Side-chain changes in a minibinder against a DUF126 domain-containing protein

The target was a DUF126 domain-containing protein from Thermoprotei, possibly a single domain of it, with the sequence: MQRIVKAKIIVEGNAESELVVIRHPVSLLGEFNPNQGTILSFGVKIVVKNKIILIPSIRGSTVGSYVLYAAKENNTAPSGIIALSPDPILITGAVISNIPLYQPLEKINLEEISKYNYACLDQKNSSIVFSMNKTQI

Its site comprised the helical residues T62, V63, S65, Y66, Y69, P88, I89, I91, T92, V95 and I96, bordered by K8 and I10 on strands and N98 in a loop.

The starting design was an 88-residue minibinder: SELEERVRRFRRRLRRLLRRDDLSREEKLRELRRLIREFLKDESEEVYERAKRKVVKVVRVYLDEGLDEEEIEEAVESVIMILGIARR

A model of the two together, with the target as the first chain:
Amino acid sequence: MQRIVKAKIIVEGNAESELVVIRHPVSLLGEFNPNQGTILSFGVKIVVKNKIILIPSIRGSTVGSYVLYAAKENNTAPSGIIALSPDPILITGAVISNIPLYQPLEKINLEEISKYNYACLDQKNSSIVFSMNKTQI
Amino acid sequence: SELEERVRRFRRRLRRLLRRDDLSREEKLRELRRLIREFLKDESEEVYERAKRKVVKVVRVYLDEGLDEEEIEEAVESVIMILGIARR
Repeated sequence: MQRIVKAKIIVEGNAESELVVIRHPVSLLGEFNPNQGTILSFGVKIVVKNKIILIPSIRGSTVGSYVLYAAKENNTAPSGIIALSPDPILITGAVISNIPLYQPLEKINLEEISKYNYACLDQKNSSIVFSMNKTQI
Repeated sequence: SELEERVRRFRRRLRRLLRRDDLSREEKLRELRRLIREFLKDESEEVYERAKRKVVKVVRVYLDEGLDEEEIEEAVESVIMILGIARR
């Protein structure tokens, strides 16, 4: 089962990996660990290194862009970011880190989308492909 | 400090550039490259090219997203500081 969603590409790039959905705004300074590539969510460390994350938004300090850049320099950054409501802090961080950043052009139900295991950021088609199974070639 | 004064001058010139209604998006980006060169005139070519790529990309994205000039200016200043370019 797949779901294809048109997206605005804010930072260009292709990515295909496991999908991690975070169902709350993320504090980059407080919850994202740039040394481990994890996001702390409700007391649980979620590995986001080399995965595509879907988040509603970020919250908190303007230094969050630096945290994302530090993760990229440490090779612990996500491979791509899907943001429902991207803000300047996230945009700046993604740009300087060369992390693809896509914004869906339709409303996304976070509970429903959490059922998918994989995502593909498809620059050619300006779209996000959510899937249950990884495509192996 | 001298660094703070240089950053302040750079921000003023950037603000004036972004407000030019007579320039297209690509013309603004071309002029931005000249502002970055002047700001970094005492730095190596490697530092200049790295900063240019990052700053131009940030400004392009902000212009495409329709963000206001103050946000663009703050984003550019943040990138300069994060890259450690103008420490002297």

It approached the target through its third and fourth helices and served as the initial running best. All structures and binding effects described here were computed rather than measured.

The first mutant combined K54R, V58L, Y62Q and L83F, and ranked far worse, with no reliable pose. On helix 3, the binder's K54 had hydrogen-bonded to the backbone of target I96, V58 had rested on V95, and Y62 had covered P88 and I91. Larger side chains at 54 and 58 may have crowded this surface, while glutamine offered less nonpolar cover than tyrosine.

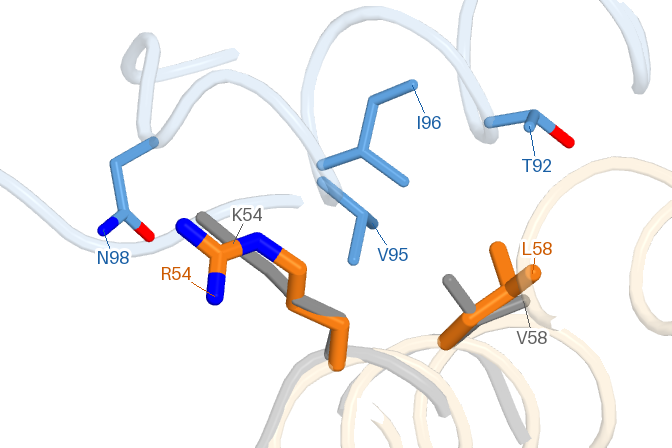
V58L and K54R near target T92, V95, I96 and N98, with old side chains gray, new ones orange and target residues blue. The close-ups each come from a single predicted structure, whose polar contacts are dashed; the discussion ignores those that don't recur across predictions.

K57F, V58L, R60H and E71I together gave a large predicted loss and could not be placed confidently. Phenylalanine could supply neither the salt bridge from the binder's K57 to target E12 nor its hydrogen bond to N98. Leucine at 58 was again a suspect, although its effect was not isolated.

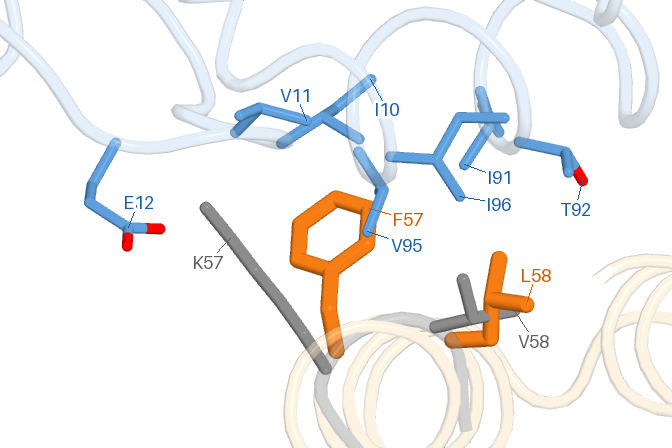
K57F and V58L, overlaid on the earlier pose, near target E12, I91, V95 and I96.

The pair R13K and V61I also ranked far worse, leaving the pose uncertain. The binder's R13, on helix 1, had made no lasting target contact, whereas V61 on helix 3 lay against target V95. The likelier explanation was that this position had little room for an extra carbon.

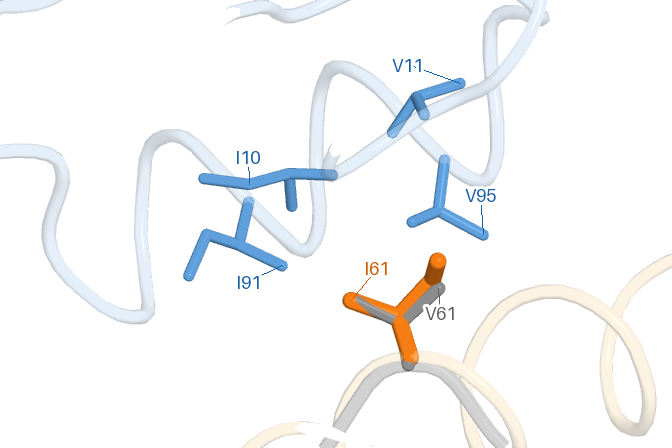
V61I, overlaid on the earlier pose, near target I10, V11, I91 and V95.

With R60M, E71P, I82R and L83A, the predicted loss was large and no dependable pose emerged. The binder's I82, on helix 4, had nestled among target S65, Y66, Y69 and I96, a largely nonpolar setting poorly suited to arginine's charge. Proline at 71 may also have disturbed the helix.

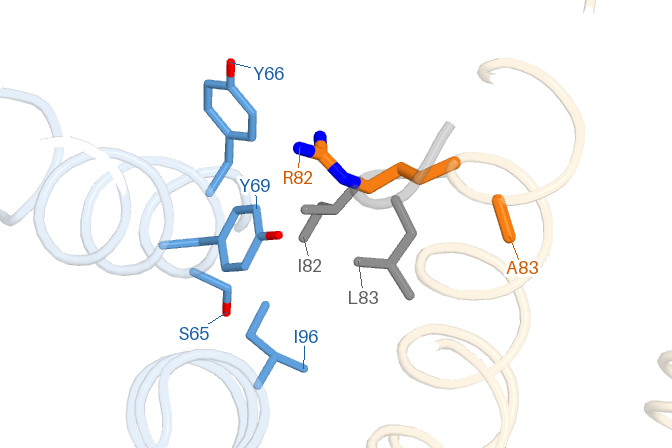
I82R and L83A, overlaid on the earlier pose, near target S65, Y66, Y69 and I96.

The next mutant carried Y62D, L67F, E71G and L83V, and ranked far worse, without a credible placement. Besides covering target P88 and I91, the binder's Y62 had hydrogen-bonded to T92 and the P88 backbone. A short, charged aspartate was probably a poor substitute. The other residues replaced had only grazed the target.

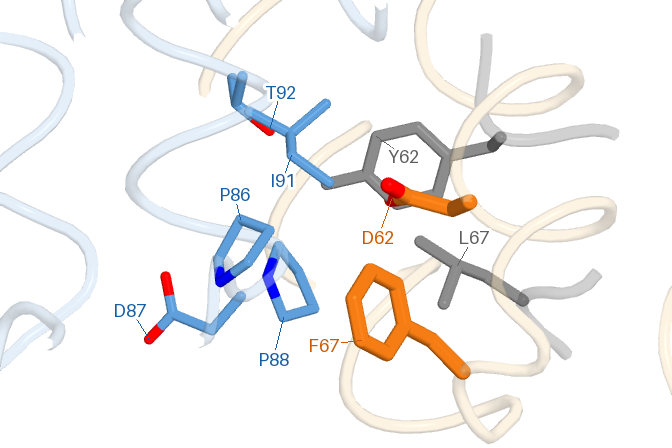
Y62D and L67F near target D87, P88, I91 and T92.

K57Q with S78T produced a predicted loss. The binder's Q57 still leaned on target V95, but the salt bridge to E12 and the hydrogen bond to N98 were gone. Threonine at 78, on helix 4, only brushed target S65, Y66 and T92, apparently too little to compensate.

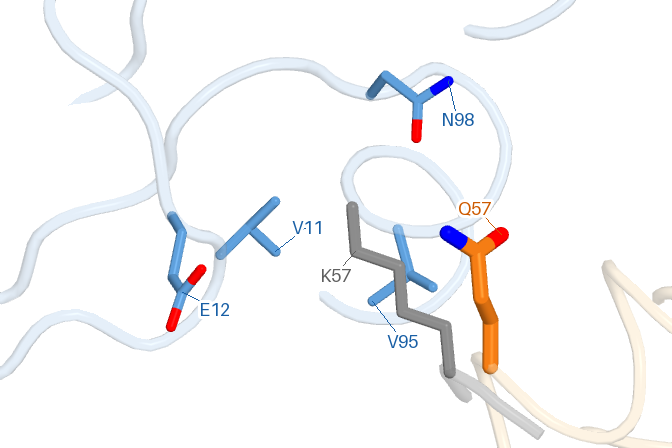
K57Q near target V11, E12, V95 and N98.

Combining K54R, E65A, A75I and I82T made the design rank far worse, and its pose was unresolved. Alanine could not replace the salt bridge between the binder's E65 and target K8, and threonine offered less nonpolar surface to target Y66, Y69 and I96. Arginine at 54 had now appeared in two large losses, though never alone.

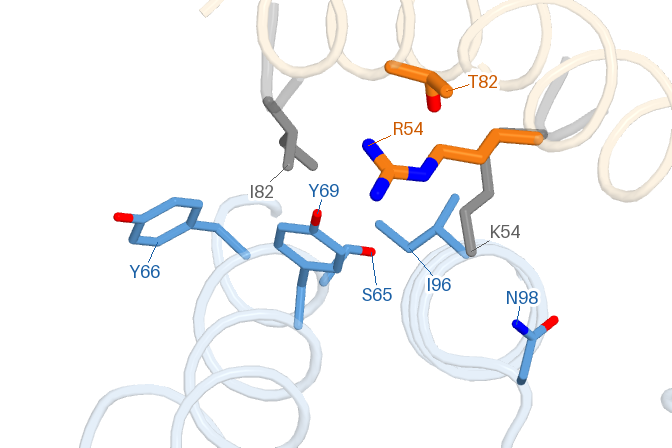
I82T and K54R, overlaid on the earlier pose, near target Y66, Y69, I96 and N98.

V58A, Y62L, A75S and G84I brought a predicted gain, and all were carried into the new running best. The binder's A58 still reached target V95, and L62 covered P88 and I91 without the tyrosine's hydrogen bonds. S75 skimmed target P88, and I84 made no steady contact. Elsewhere, binder E65 met target I91 and E71 met P88, although E74 came close to the like-charged D87. Smaller side chains at 58 and 62 may have let the helices seat better, but no single change could be credited.

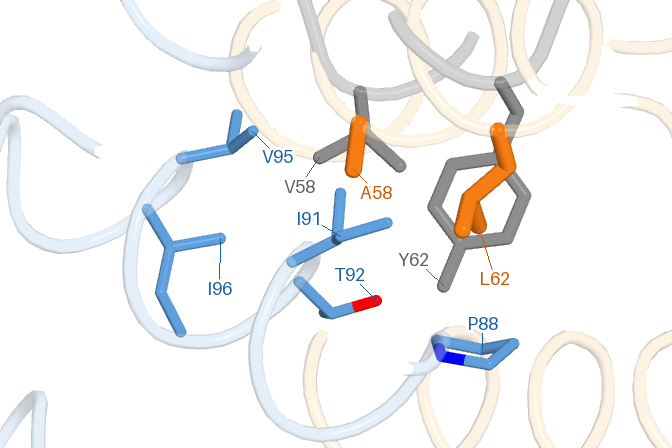
Y62L and V58A near target P88, I91, T92, V95 and I96.

The mutant bearing K57N and S78V ranked worse than this new running best. The shorter asparagine lost the hydrogen bond to target N98 and scarcely reached V95, while valine at 78 lay against target T62 instead of T92. The pose shifted, separating binder A58 from target V95, and new hydrogen bonds elsewhere evidently did not make up the difference.

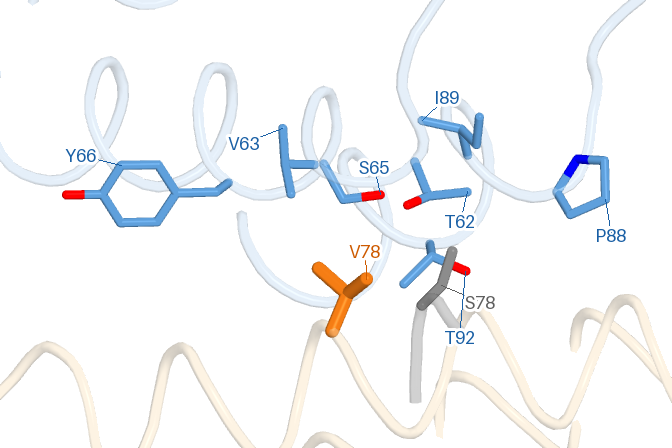
S78V near target T62, S65, Y66 and T92.

A58I, E71A, E74K and I85V led to a large predicted loss. The binder's I58 touched both T92 and V95 of the target, but the pose moved, and helix 4 gave up much of its hold. A71 barely reached target P88, K74 left P88 and I89, and V85 left Y66. Removing the like charge near target D87 was therefore insufficient here, and the bulk at 58 may have displaced the binder.

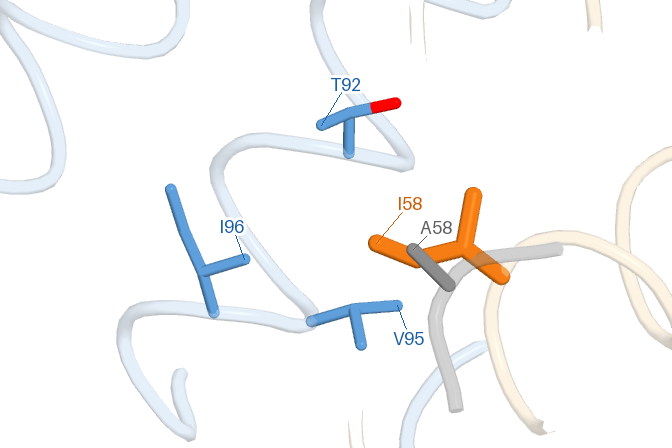
A58I near target T92, V95 and I96.

A mutant with A58N, E65K, E77R and I82L ranked far worse and had no trustworthy pose. The binder's E65 had paired with target K8 while resting on I10 and I91, so lysine would have turned attraction into repulsion. Asparagine at 58 also introduced a larger, polar group where alanine had met target V95.

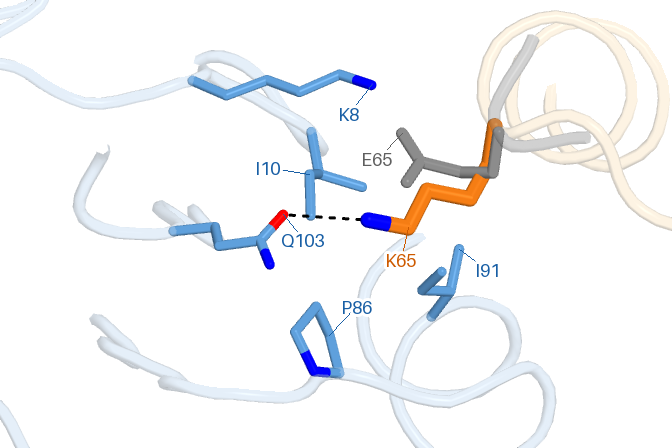
E65K near target K8, I10 and I91.

E74I and S78T yielded a predicted gain, and both entered the running best. The binder's I74 kept the contacts with target P88 and I89 while removing the negative charge beside D87. T78 bridged target T62 and T92, where serine had reached only T92. Binder K54 gained a hydrogen bond to target Y69 and A58 reached T92, although some contacts lapsed, including that of I82 with target I96. Since S78T had earlier accompanied a loss, its value probably depended on context, or the gain came mainly from E74I.

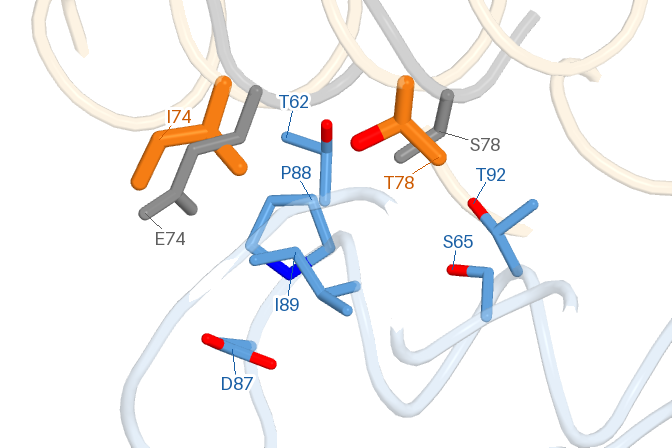
E74I and S78T near target T62, D87, P88, I89 and T92.

E2R, V61I, E71S and I80L ranked far worse than the updated running best. The binder's V61 had spanned target I91 and V95, but isoleucine retained only I91. In the shifted pose, binder K54 traded target Y69 for the I96 backbone, and K57 traded N98 for E12. S71 still touched target P88, and positions 2 and 80 made no steady contact, so suspicion again fell on V61I.

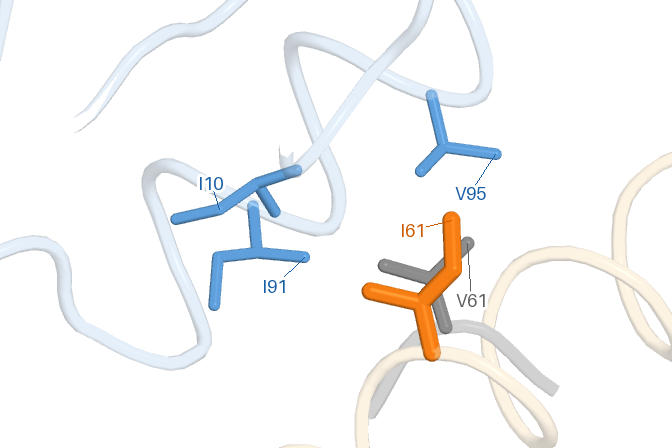
V61I near target I10, I91 and V95.

For A58P, E71L, E77L and I85S, the predicted loss was large and the pose could not be established. Proline lacks a backbone amide hydrogen and probably distorted helix 3 just where A58 had met target T92 and V95. Serine at 85 also removed nonpolar surface that had faced target Y66.

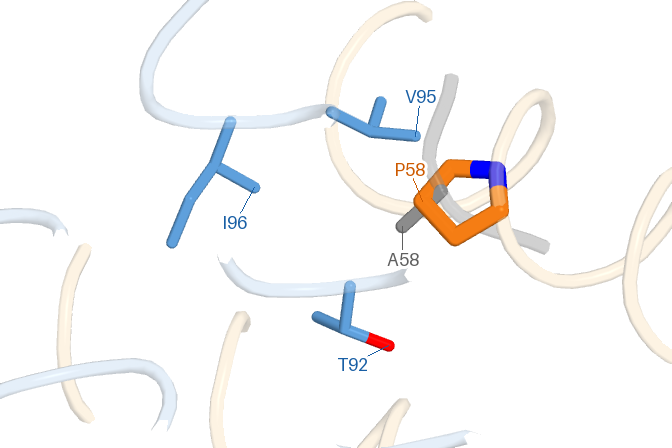
A58P near target T92, V95 and I96.

The combination of E4A and E69I ranked worse. Neither binder position, on helices 1 and 4 respectively, engaged the target before or after, and binder I82 even regained target I96. The contacts did not explain this result.

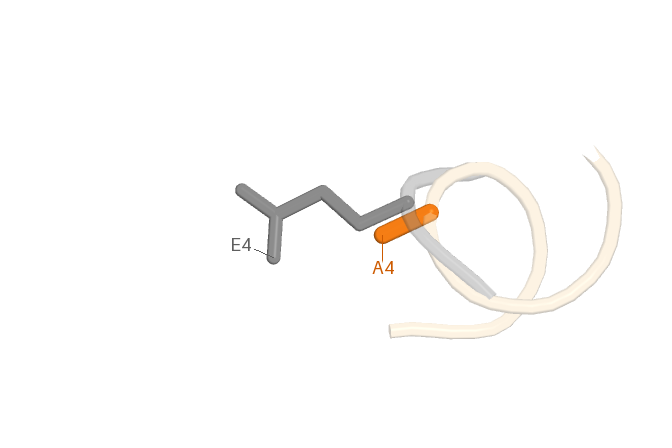
E4A, with no target residue close enough to be drawn.

K57Q, E69I, E71D and I85A gave a predicted loss. The binder's D71 and A85 kept their contacts with target P88 and Y66, but Q57 again lacked the hydrogen bond to N98. That missing bond was a plausible cause, although E69I had also featured in the preceding loss.

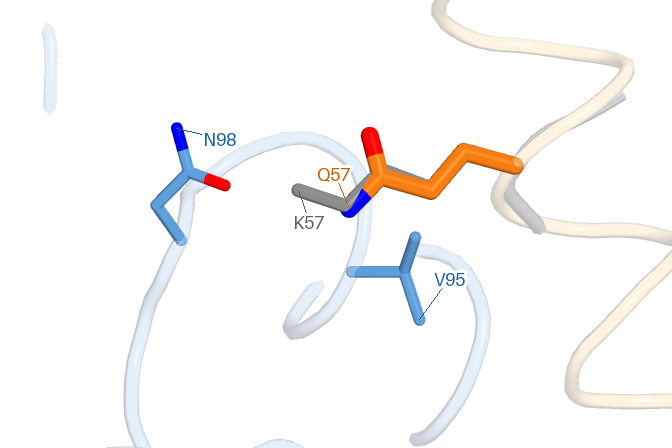
K57Q near target V95 and N98.

The best design overall carried V58A, Y62L, E74I, A75S, S78T and G84I. It ranked far better than the starting design and had a confidently predicted interface. Its sequence was: SELEERVRRFRRRLRRLLRRDDLSREEKLRELRRLIREFLKDESEEVYERAKRKVVKAVRVLLDEGLDEEEIEISVETVIMILIIARR

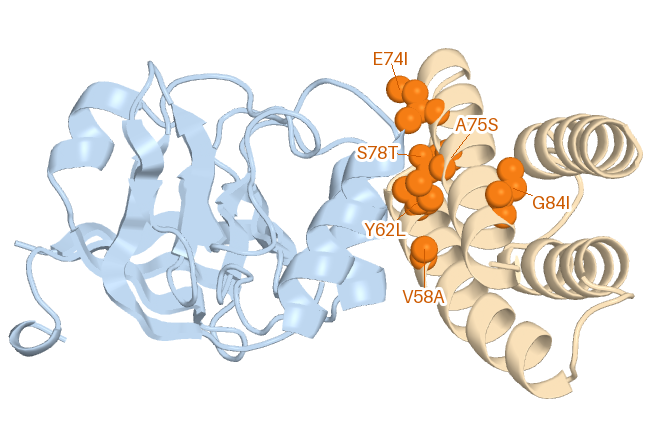
The final complex, with the target pale blue, the binder pale orange and side chains that differ from the start as orange spheres.

The predictions favored a compact, largely nonpolar face on helix 3, with alanine at 58 against target T92 and V95, valine at 61 against I91 and V95, and leucine at 62 against P88 and I91. Long charged side chains framed it: binder K54 hydrogen-bonded to target Y69, K57 hydrogen-bonded to N98, and E65 paired with K8. On helix 4, the favored arrangement placed E71 against target P88, an uncharged isoleucine at 74 against P88 and I89, threonine at 78 between T62 and T92, and the nonpolar M81 and I85 against V63 and Y66.

The predictions disfavored extra bulk at binder positions 58 and 61, charge at 62, proline within the contacting helices, and replacement of K54, K57 or E65. Because every mutant carried several changes, these preferences remained inferences from recurring patterns and modelled contacts.